# Fitting an antibody Fv to a DUF4844 domain

This site on a DUF4844 domain-containing protein from Bacteroidota asks a binder to handle several kinds of chemistry at once. Helices studded with glutamates lie beside a glycine-rich loop that offers mostly backbone, and the chain ends in a lysine flanked by two phenylalanines.

Target sequence: MQEKLNKIVRLEALKSEPKFISNDFYTGLSCKENEEELIKELNNTIDTFIENTQDKNISEQEYQKLISECLTMFNKYNLDTEDKEYIANFFEKIMDAIELETSGGALNEWLYGFKF

Starting Fv: VH: EVQLLESGGGLVQPGGSLRLSCAASGFTIRKFWMSWVRQAPGKGLEWVSSIGYRDDDIYYADSVKGRFTISRDNSKNTLYLQMNSLRAEDTAVYYCARFDEYSPTKRELTAVWGQGTTVTVSS VL: QAVLTQPASLSASPGASASLTCTLRSGFNVGSKLIYWYQQKPGSPPQYLLRYYTDTDKQQGSGVPSRFSGSKDASANAGILLISGLQSEDEADYYCMIALSNVLVFGGGTKLTVL

Predicted complex (target, then binder):
């Protein structure tokens, strides 16, 4: 119960973060026209994790499946390598918020086509 | 300390069977992608088999398909390789290896290999 | 034909640099492959060195000196392991590896001699 609340607080904080901001490791979105839609997609992803964390005792495997499903929502955008790395990094922040140690290969499969 | 320790190697005739074990300590084996990699005397590394995160994450090299079976026992924290219909070309040191999942946060990754167990298939 | 080809041997002097190649067979593109590198000393198991995908997506193994680095040569369709400032302890066998889906493929290995 306290554990669920802590996860949700951390997930809500991620919704408040500015997204796709350039820095020393990321030059910003390659296609600025998609920025608003991509921010909405990240926030929808966070909302999906909040809902599933609130509504049930979600298992590690169920979280990993959710990561895989939510990543597919980004496939329709023409993302370059840095954009994909940024999005995968953001999913890892979600994993940290829910205390999930491994994506079960979902991140690697999305980035590279293999699970390990 | 993270460690892998292989056992079960030995001398066996062609057509025989052996079961290799890999005892893991310092981590929970079910949470990692685990592999067997072999090395024939004086030769390079050859991937044999992997078992990953889910029931359908089992893969084999073509050279061992239908003869070898990878499995794990989570209660014993141990990886296995059942080797049947052994051939002379299966003679090698067999390594157990843990592969760490890529981290996009660039967290430091480690790969862990055991010391190996020797299988000799000889008439 | 082997999926990954490495030269069988390479020699270099202490303090020099060695460039170890891992060439993909025609039909594969190095640009889309995550290249893993392993070091093996006599009588020991292999040890992970590093992996390389792009200059912004690469990772050094724990405790691996910065004089080891990865790159790619697109015109040669090859992954590259560069070892600068060679030391006598760098004398070893070096293997590249890639994943093809969830099937792992090792190169044949290069024996590096430091003279």

The structures and binding outcomes described here are computational predictions and have not been measured. Residues are numbered sequentially along each chain, not by an antibody convention. Each design is compared with the incumbent, the best design up to that point.

## CDR-H1, CDR-H3 and the glycine-rich loop

Histidine in place of heavy-chain Lys31, in CDR-H1, leaves the ranking about the same. The lysine's salt bridge with target Glu101 gives way to a hydrogen bond with target Glu60, which also pairs with heavy-chain Arg30. These polar contacts seem to offset one another, and the starting Fv remains the incumbent.

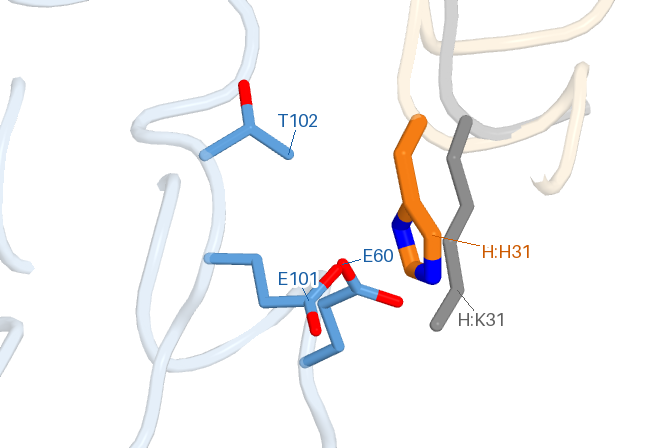
Histidine (orange) in place of heavy-chain Lys31 (gray), with target Glu60, Glu101 and Thr102 (blue). Throughout, dashed lines are the polar contacts of just the one model drawn; a bond that most other predictions lack is treated as absent in the text.

Proline in place of heavy-chain Tyr102, in CDR-H3, is roughly level by the score. The tyrosine lies against target Asn108, Leu111 and Tyr112, whereas proline reaches only Asn108. New light-chain contacts, from Tyr36 to target Phe116 and from Thr54 to target Glu85, may compensate. The swap is not kept.

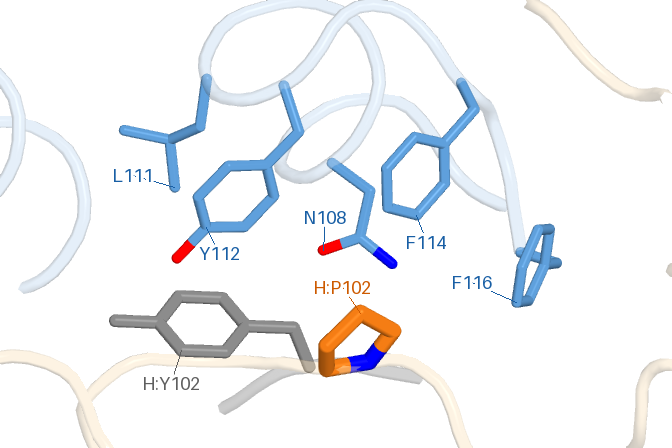
Proline in place of heavy-chain Tyr102, with target Asn108, Leu111 and Tyr112.

A design with histidine in place of heavy-chain Glu101, alanine in place of light-chain Thr54 and methionine in place of light-chain Ser101 ranks far worse. No reliable complex is predicted. Both light-chain residues originally only graze the target, while the CDR-H3 glutamate hydrogen-bonds to target Thr102, Ser103 and the Gly105 backbone. A carboxylate suits this loop's hydroxyl and amide donors, making its loss a plausible cause, though that swap is not tested alone.

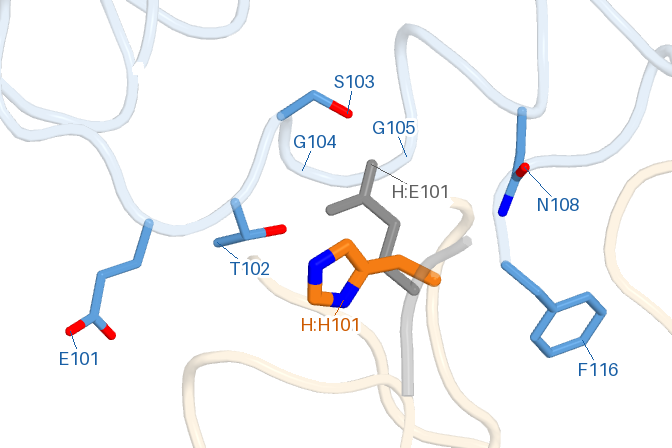
Histidine in place of heavy-chain Glu101, with target Thr102, Ser103, Gly104 and Gly105.

Proline in place of heavy-chain Leu109 is predicted to boost binding, and this design becomes the incumbent. Neither residue touches the target steadily, so the effect is presumably indirect, perhaps a stiffening of CDR-H3. Heavy-chain Arg30 gains a salt bridge with target Glu60, and heavy-chain Tyr53 a hydrogen bond to the target's Lys115 backbone. CDR-H3 gives up some contact with target Ala88 and Glu92.

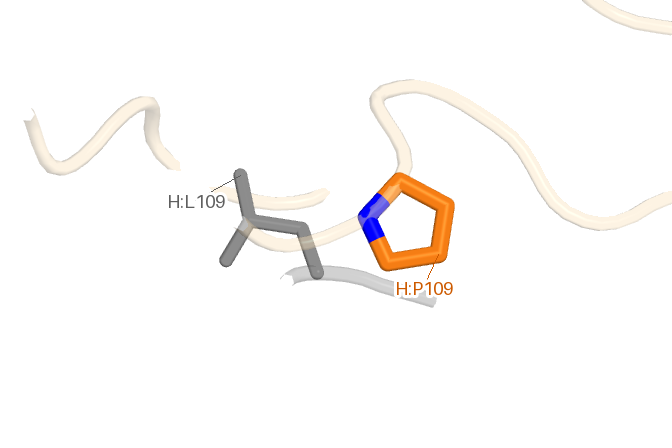
Proline in place of heavy-chain Leu109, with no target residue near enough to draw.

## Around the target's aromatic tail

Histidine in place of heavy-chain Tyr53, tryptophan in place of heavy-chain Asp57 and methionine in place of light-chain Ser101 are together strongly disfavored by the calculation. In CDR-H2, the histidine meets target Gln64 and Gly104 but loses the tyrosine's hold on Lys115, and tryptophan cannot reproduce the aspartate's salt bridge to that lysine. Heavy-chain Phe99 and light-chain Ala99 also slip off target Phe116. A new backbone hydrogen bond between the methionine and target Lys115 apparently cannot make up the difference.

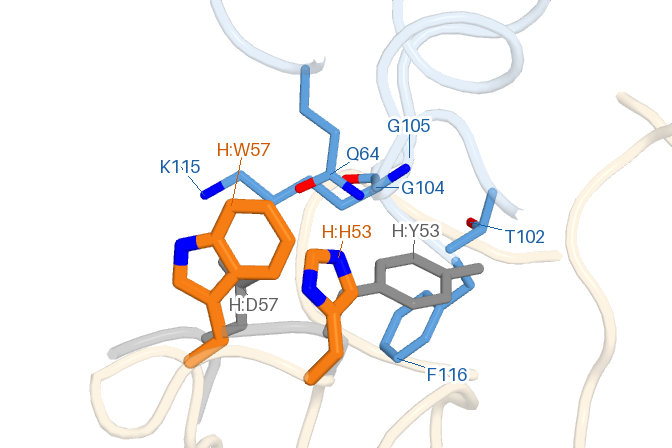
Histidine and tryptophan in place of heavy-chain Tyr53 and Asp57, with target Gln64, Gly104 and Lys115.

With glycine in place of heavy-chain Tyr53, phenylalanine in place of light-chain Leu34 and valine in place of light-chain Leu104, the Fv is far inferior by the score. Its position on the target becomes uncertain. In the incumbent, the tyrosine covers target Gly104, Gly105 and Lys115, while the two leucines meet target Tyr112, Phe114 and Phe116. Any of these changes in size could spoil the fit.

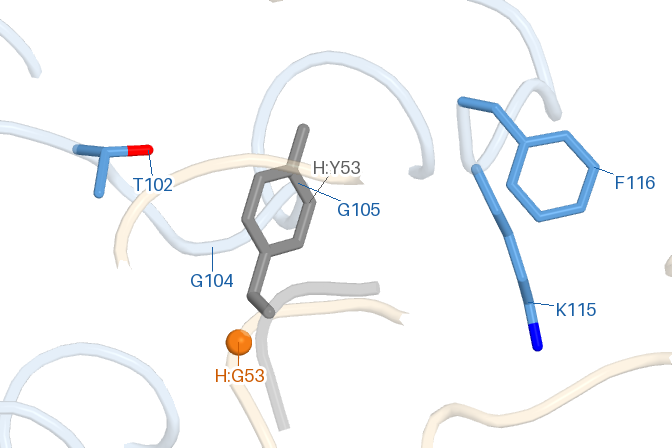
Glycine in place of heavy-chain Tyr53, with target Gly104, Gly105 and Lys115.

Glycine in place of heavy-chain Phe99, in CDR-H3, is predicted to diminish binding. The ring rests against target Phe116, and glycine leaves nothing to fill that role. Heavy-chain Tyr53 also loses its grip on target Lys115, suggesting that nonpolar support for the terminal phenylalanine helps position its neighbor.

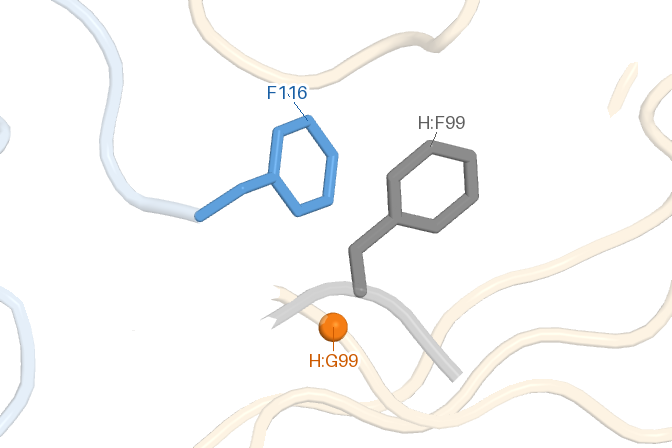
Glycine in place of heavy-chain Phe99, with target Phe116.

Glutamate in place of heavy-chain Asp57 ranks about even and is not adopted. The longer acid preserves the salt bridge with target Lys115 and adds packing against it, so charge appears to matter more here than reach.

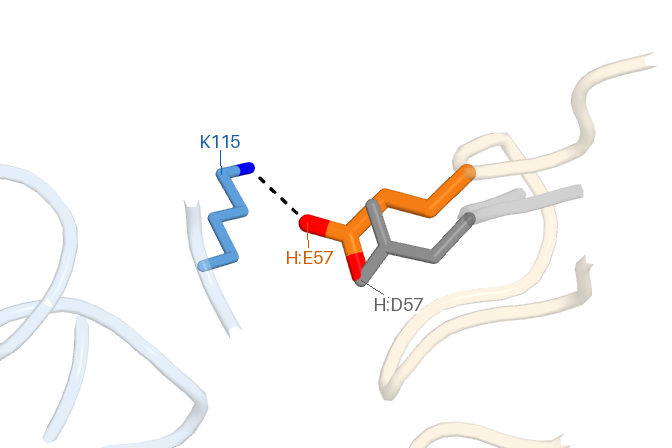
Glutamate in place of heavy-chain Asp57, with target Lys115.

Glycine in place of light-chain Ser101, in CDR-L3, makes little difference to predicted binding. Either residue merely brushes target Gly113 and Phe114, which suggests that the hydroxyl contributes little. The incumbent stands.

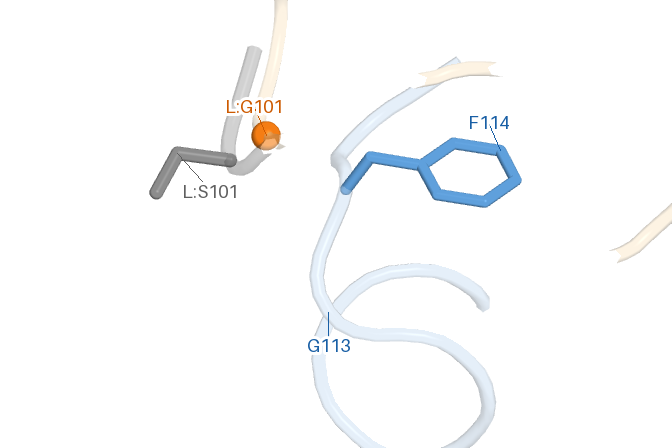
Glycine in place of light-chain Ser101, with target Gly113 and Phe114.

Leucine in place of light-chain Ala99, in the same loop, ranks far worse. Like alanine, it touches target Phe114 and Phe116. However, light-chain Tyr36 loses target Phe114, and heavy-chain Tyr53 loses both its packing and its hydrogen bond with target Lys115. The extra bulk probably pushes the tail out of a snug seat.

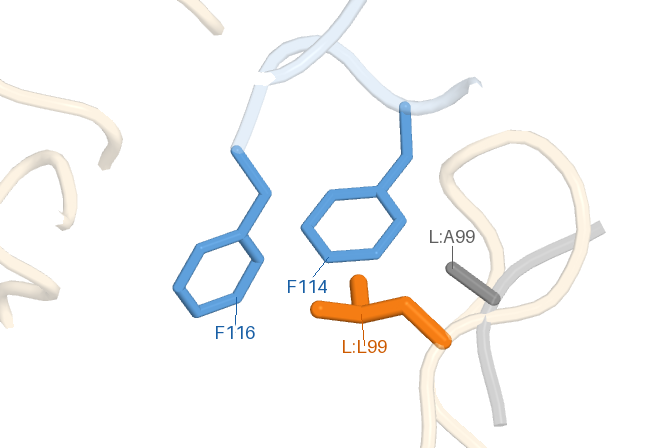
Leucine in place of light-chain Ala99, with target Phe114 and Phe116.

## The acidic helix and neighboring contacts

The next design carries four heavy-chain swaps: glutamate in place of both Trp33 and Tyr59, glutamine in place of Tyr102 and histidine in place of Thr105. It is inferior by the score. In CDR-H1, Glu33 keeps the tryptophan's contact with target Phe116 but not Lys115, and in CDR-H2, Glu59 finds no steady partner. In CDR-H3, the glutamine loses packing with target Tyr112, and the histidine lacks the threonine's hydrogen bond to target Glu92. The costs cannot be separated, but neither added acid pairs with the target's lysine.

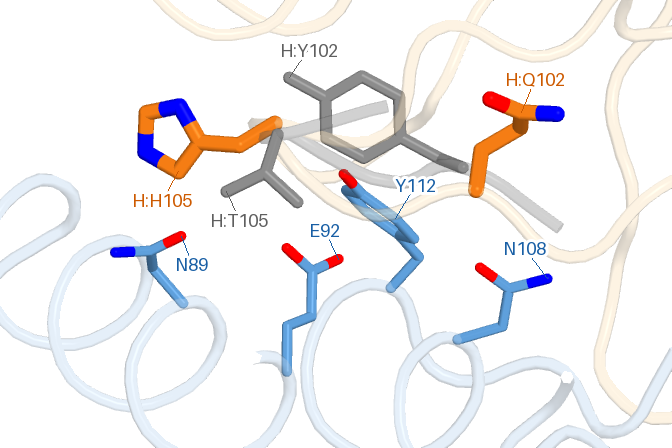
Glutamine and histidine in place of heavy-chain Tyr102 and Thr105, with target Asn89, Glu92, Asn108 and Tyr112.

Aspartate in place of heavy-chain Ser103, combined with lysine in place of light-chain Arg51 and Ser101 and arginine in place of light-chain Met97, is predicted to diminish binding sharply. The calculation finds no trustworthy arrangement. The heavy-chain serine originally hydrogen-bonds to target Glu92, which an aspartate could repel. The CDR-L3 methionine cushions target Phe116, where arginine might bury a charge. The other two positions, one in the framework, have little or no target contact to lose.

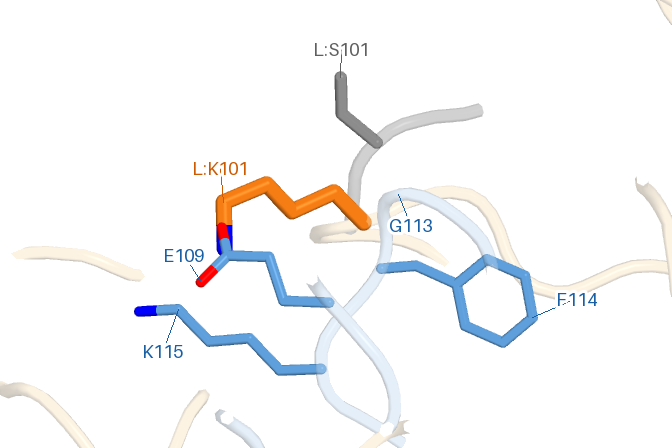
Lysine in place of light-chain Ser101, overlaid on the incumbent's pose, with target Glu109, Gly113, Phe114 and Lys115.

Glutamate in place of heavy-chain Pro104, valine in place of heavy-chain Ala111 and methionine in place of light-chain Leu104 are together favored by the calculation, and all are carried forward. In CDR-H3, the glutamate only skims target Asn89, much as the proline does, and the valine makes no steady contact. In CDR-L3, the flexible methionine maintains the packing against target Phe116, now joined by light-chain Tyr36. Light-chain Thr56 gains a hydrogen bond to target Glu85, and heavy-chain Glu101 trades its bond to target Thr102 for one to the Leu107 backbone. Some packing with target Asn89 and Tyr112 is lost. The interface seems to resettle, with no single swap clearly responsible.

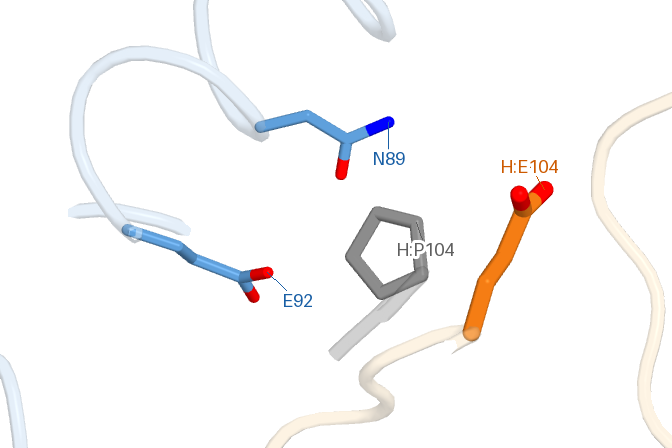
Glutamate in place of heavy-chain Pro104, with target Asn89 and Glu92.

Tyrosine in place of heavy-chain Phe32, with serine in place of heavy-chain Asp100, heavy-chain Thr110 and light-chain Thr56, is superior by the score and gives a new incumbent. None of the heavy-chain positions, in CDR-H1 and CDR-H3, steadily touches the target before or after, and the CDR-L2 serine drops the threonine's hydrogen bond to target Glu85. Meanwhile, heavy-chain Glu101 gains a hydrogen bond to the target's Ala106 backbone, and heavy-chain Tyr102 meets target Ala88 and bonds through its backbone to Asn108. The swapped residues' own contacts do not explain the gain, which may reflect a better seated CDR-H3.

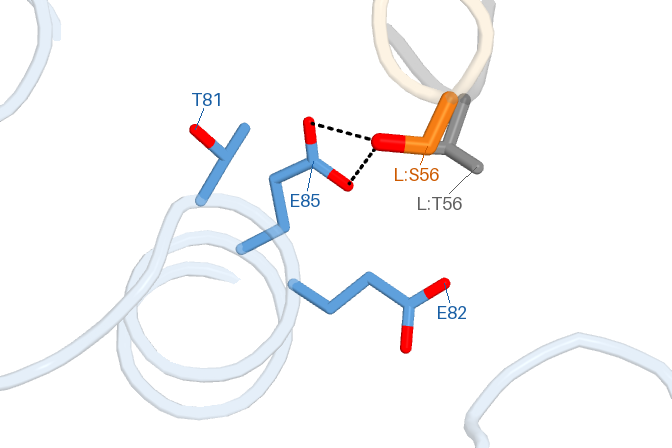
Serine in place of light-chain Thr56, with target Thr81, Glu82 and Glu85.

## CDR-L3 and CDR-H2 at target Lys115

In the light chain, histidine in place of Ser101, serine in place of Asn102 and phenylalanine in place of Val103 together rank far worse. The asparagine lies against target Lys115 and bonds to its backbone, whereas the shorter serine does neither. The phenylalanine, like the valine, hardly reaches target Phe116. Although the histidine's backbone and heavy-chain Tyr59 form new hydrogen bonds with target Lys115, heavy-chain Tyr53 releases it, suggesting a less favorable placement of the tail.

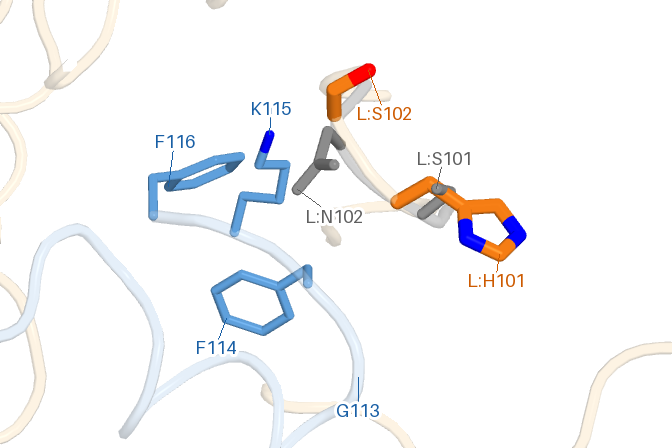
Histidine and serine in place of light-chain Ser101 and Asn102, with target Gly113 through Phe116.

Glutamate in place of heavy-chain Asp57, now on the updated incumbent, is again about neutral by the score. The salt bridge with target Lys115 persists, although light-chain Asn102 no longer packs against that lysine. The aspartate stays.

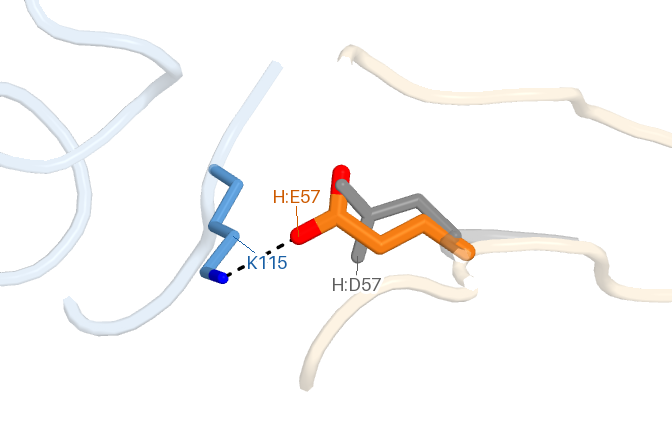
Glutamate in place of heavy-chain Asp57, beside target Lys115.

## The whole interface

The best design overall ranks far better than the starting Fv, and its interface is predicted with confidence. It carries heavy-chain Tyr32, Ser100, Glu104, Pro109, Ser110 and Val111, together with light-chain Ser56 and Met104.

Final Fv: VH: EVQLLESGGGLVQPGGSLRLSCAASGFTIRKYWMSWVRQAPGKGLEWVSSIGYRDDDIYYADSVKGRFTISRDNSKNTLYLQMNSLRAEDTAVYYCARFSEYSETKREPSVVWGQGTTVTVSS VL: QAVLTQPASLSASPGASASLTCTLRSGFNVGSKLIYWYQQKPGSPPQYLLRYYTDSDKQQGSGVPSRFSGSKDASANAGILLISGLQSEDEADYYCMIALSNVMVFGGGTKLTVL

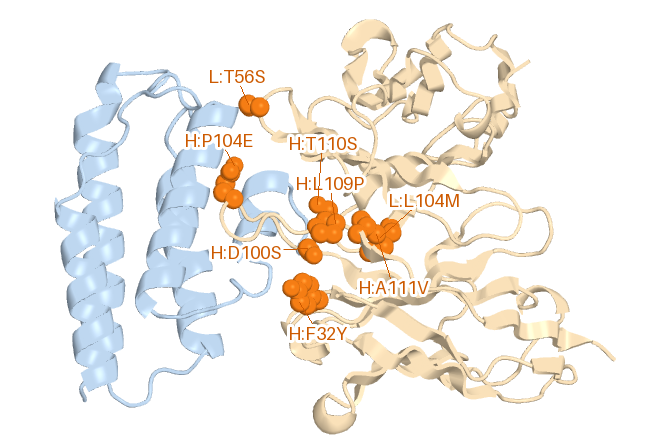
The final complex, with the target pale blue, the Fv pale orange and side chains that differ from the start as orange spheres.

The predictions favor a close-fitting nonpolar seat for target Phe114 and Phe116. It uses aromatics at heavy-chain 33 and 99 and light-chain 36, leucine or methionine at light-chain 34, 97 and 104, and a small residue at light-chain 99. Target Lys115 is best served by either acid at heavy-chain 57, with heavy-chain Tyr53 and light-chain Asn102 holding its backbone. The favored designs also keep a carboxylate at heavy-chain 101 against the glycine-rich loop, and small hydroxyl side chains at heavy-chain 103 and 105 against target Glu92. Positions with little direct contact deserve attention too, as proline at heavy-chain 109 shows.

The predictions argue most directly against hollowing out or overfilling the aromatic seat. With less certainty, because those swaps come in groups, they also disfavor placing a charge in that seat, setting an acid against target Glu92, and removing the side chains that bond to the backbone of the target's loop and tail.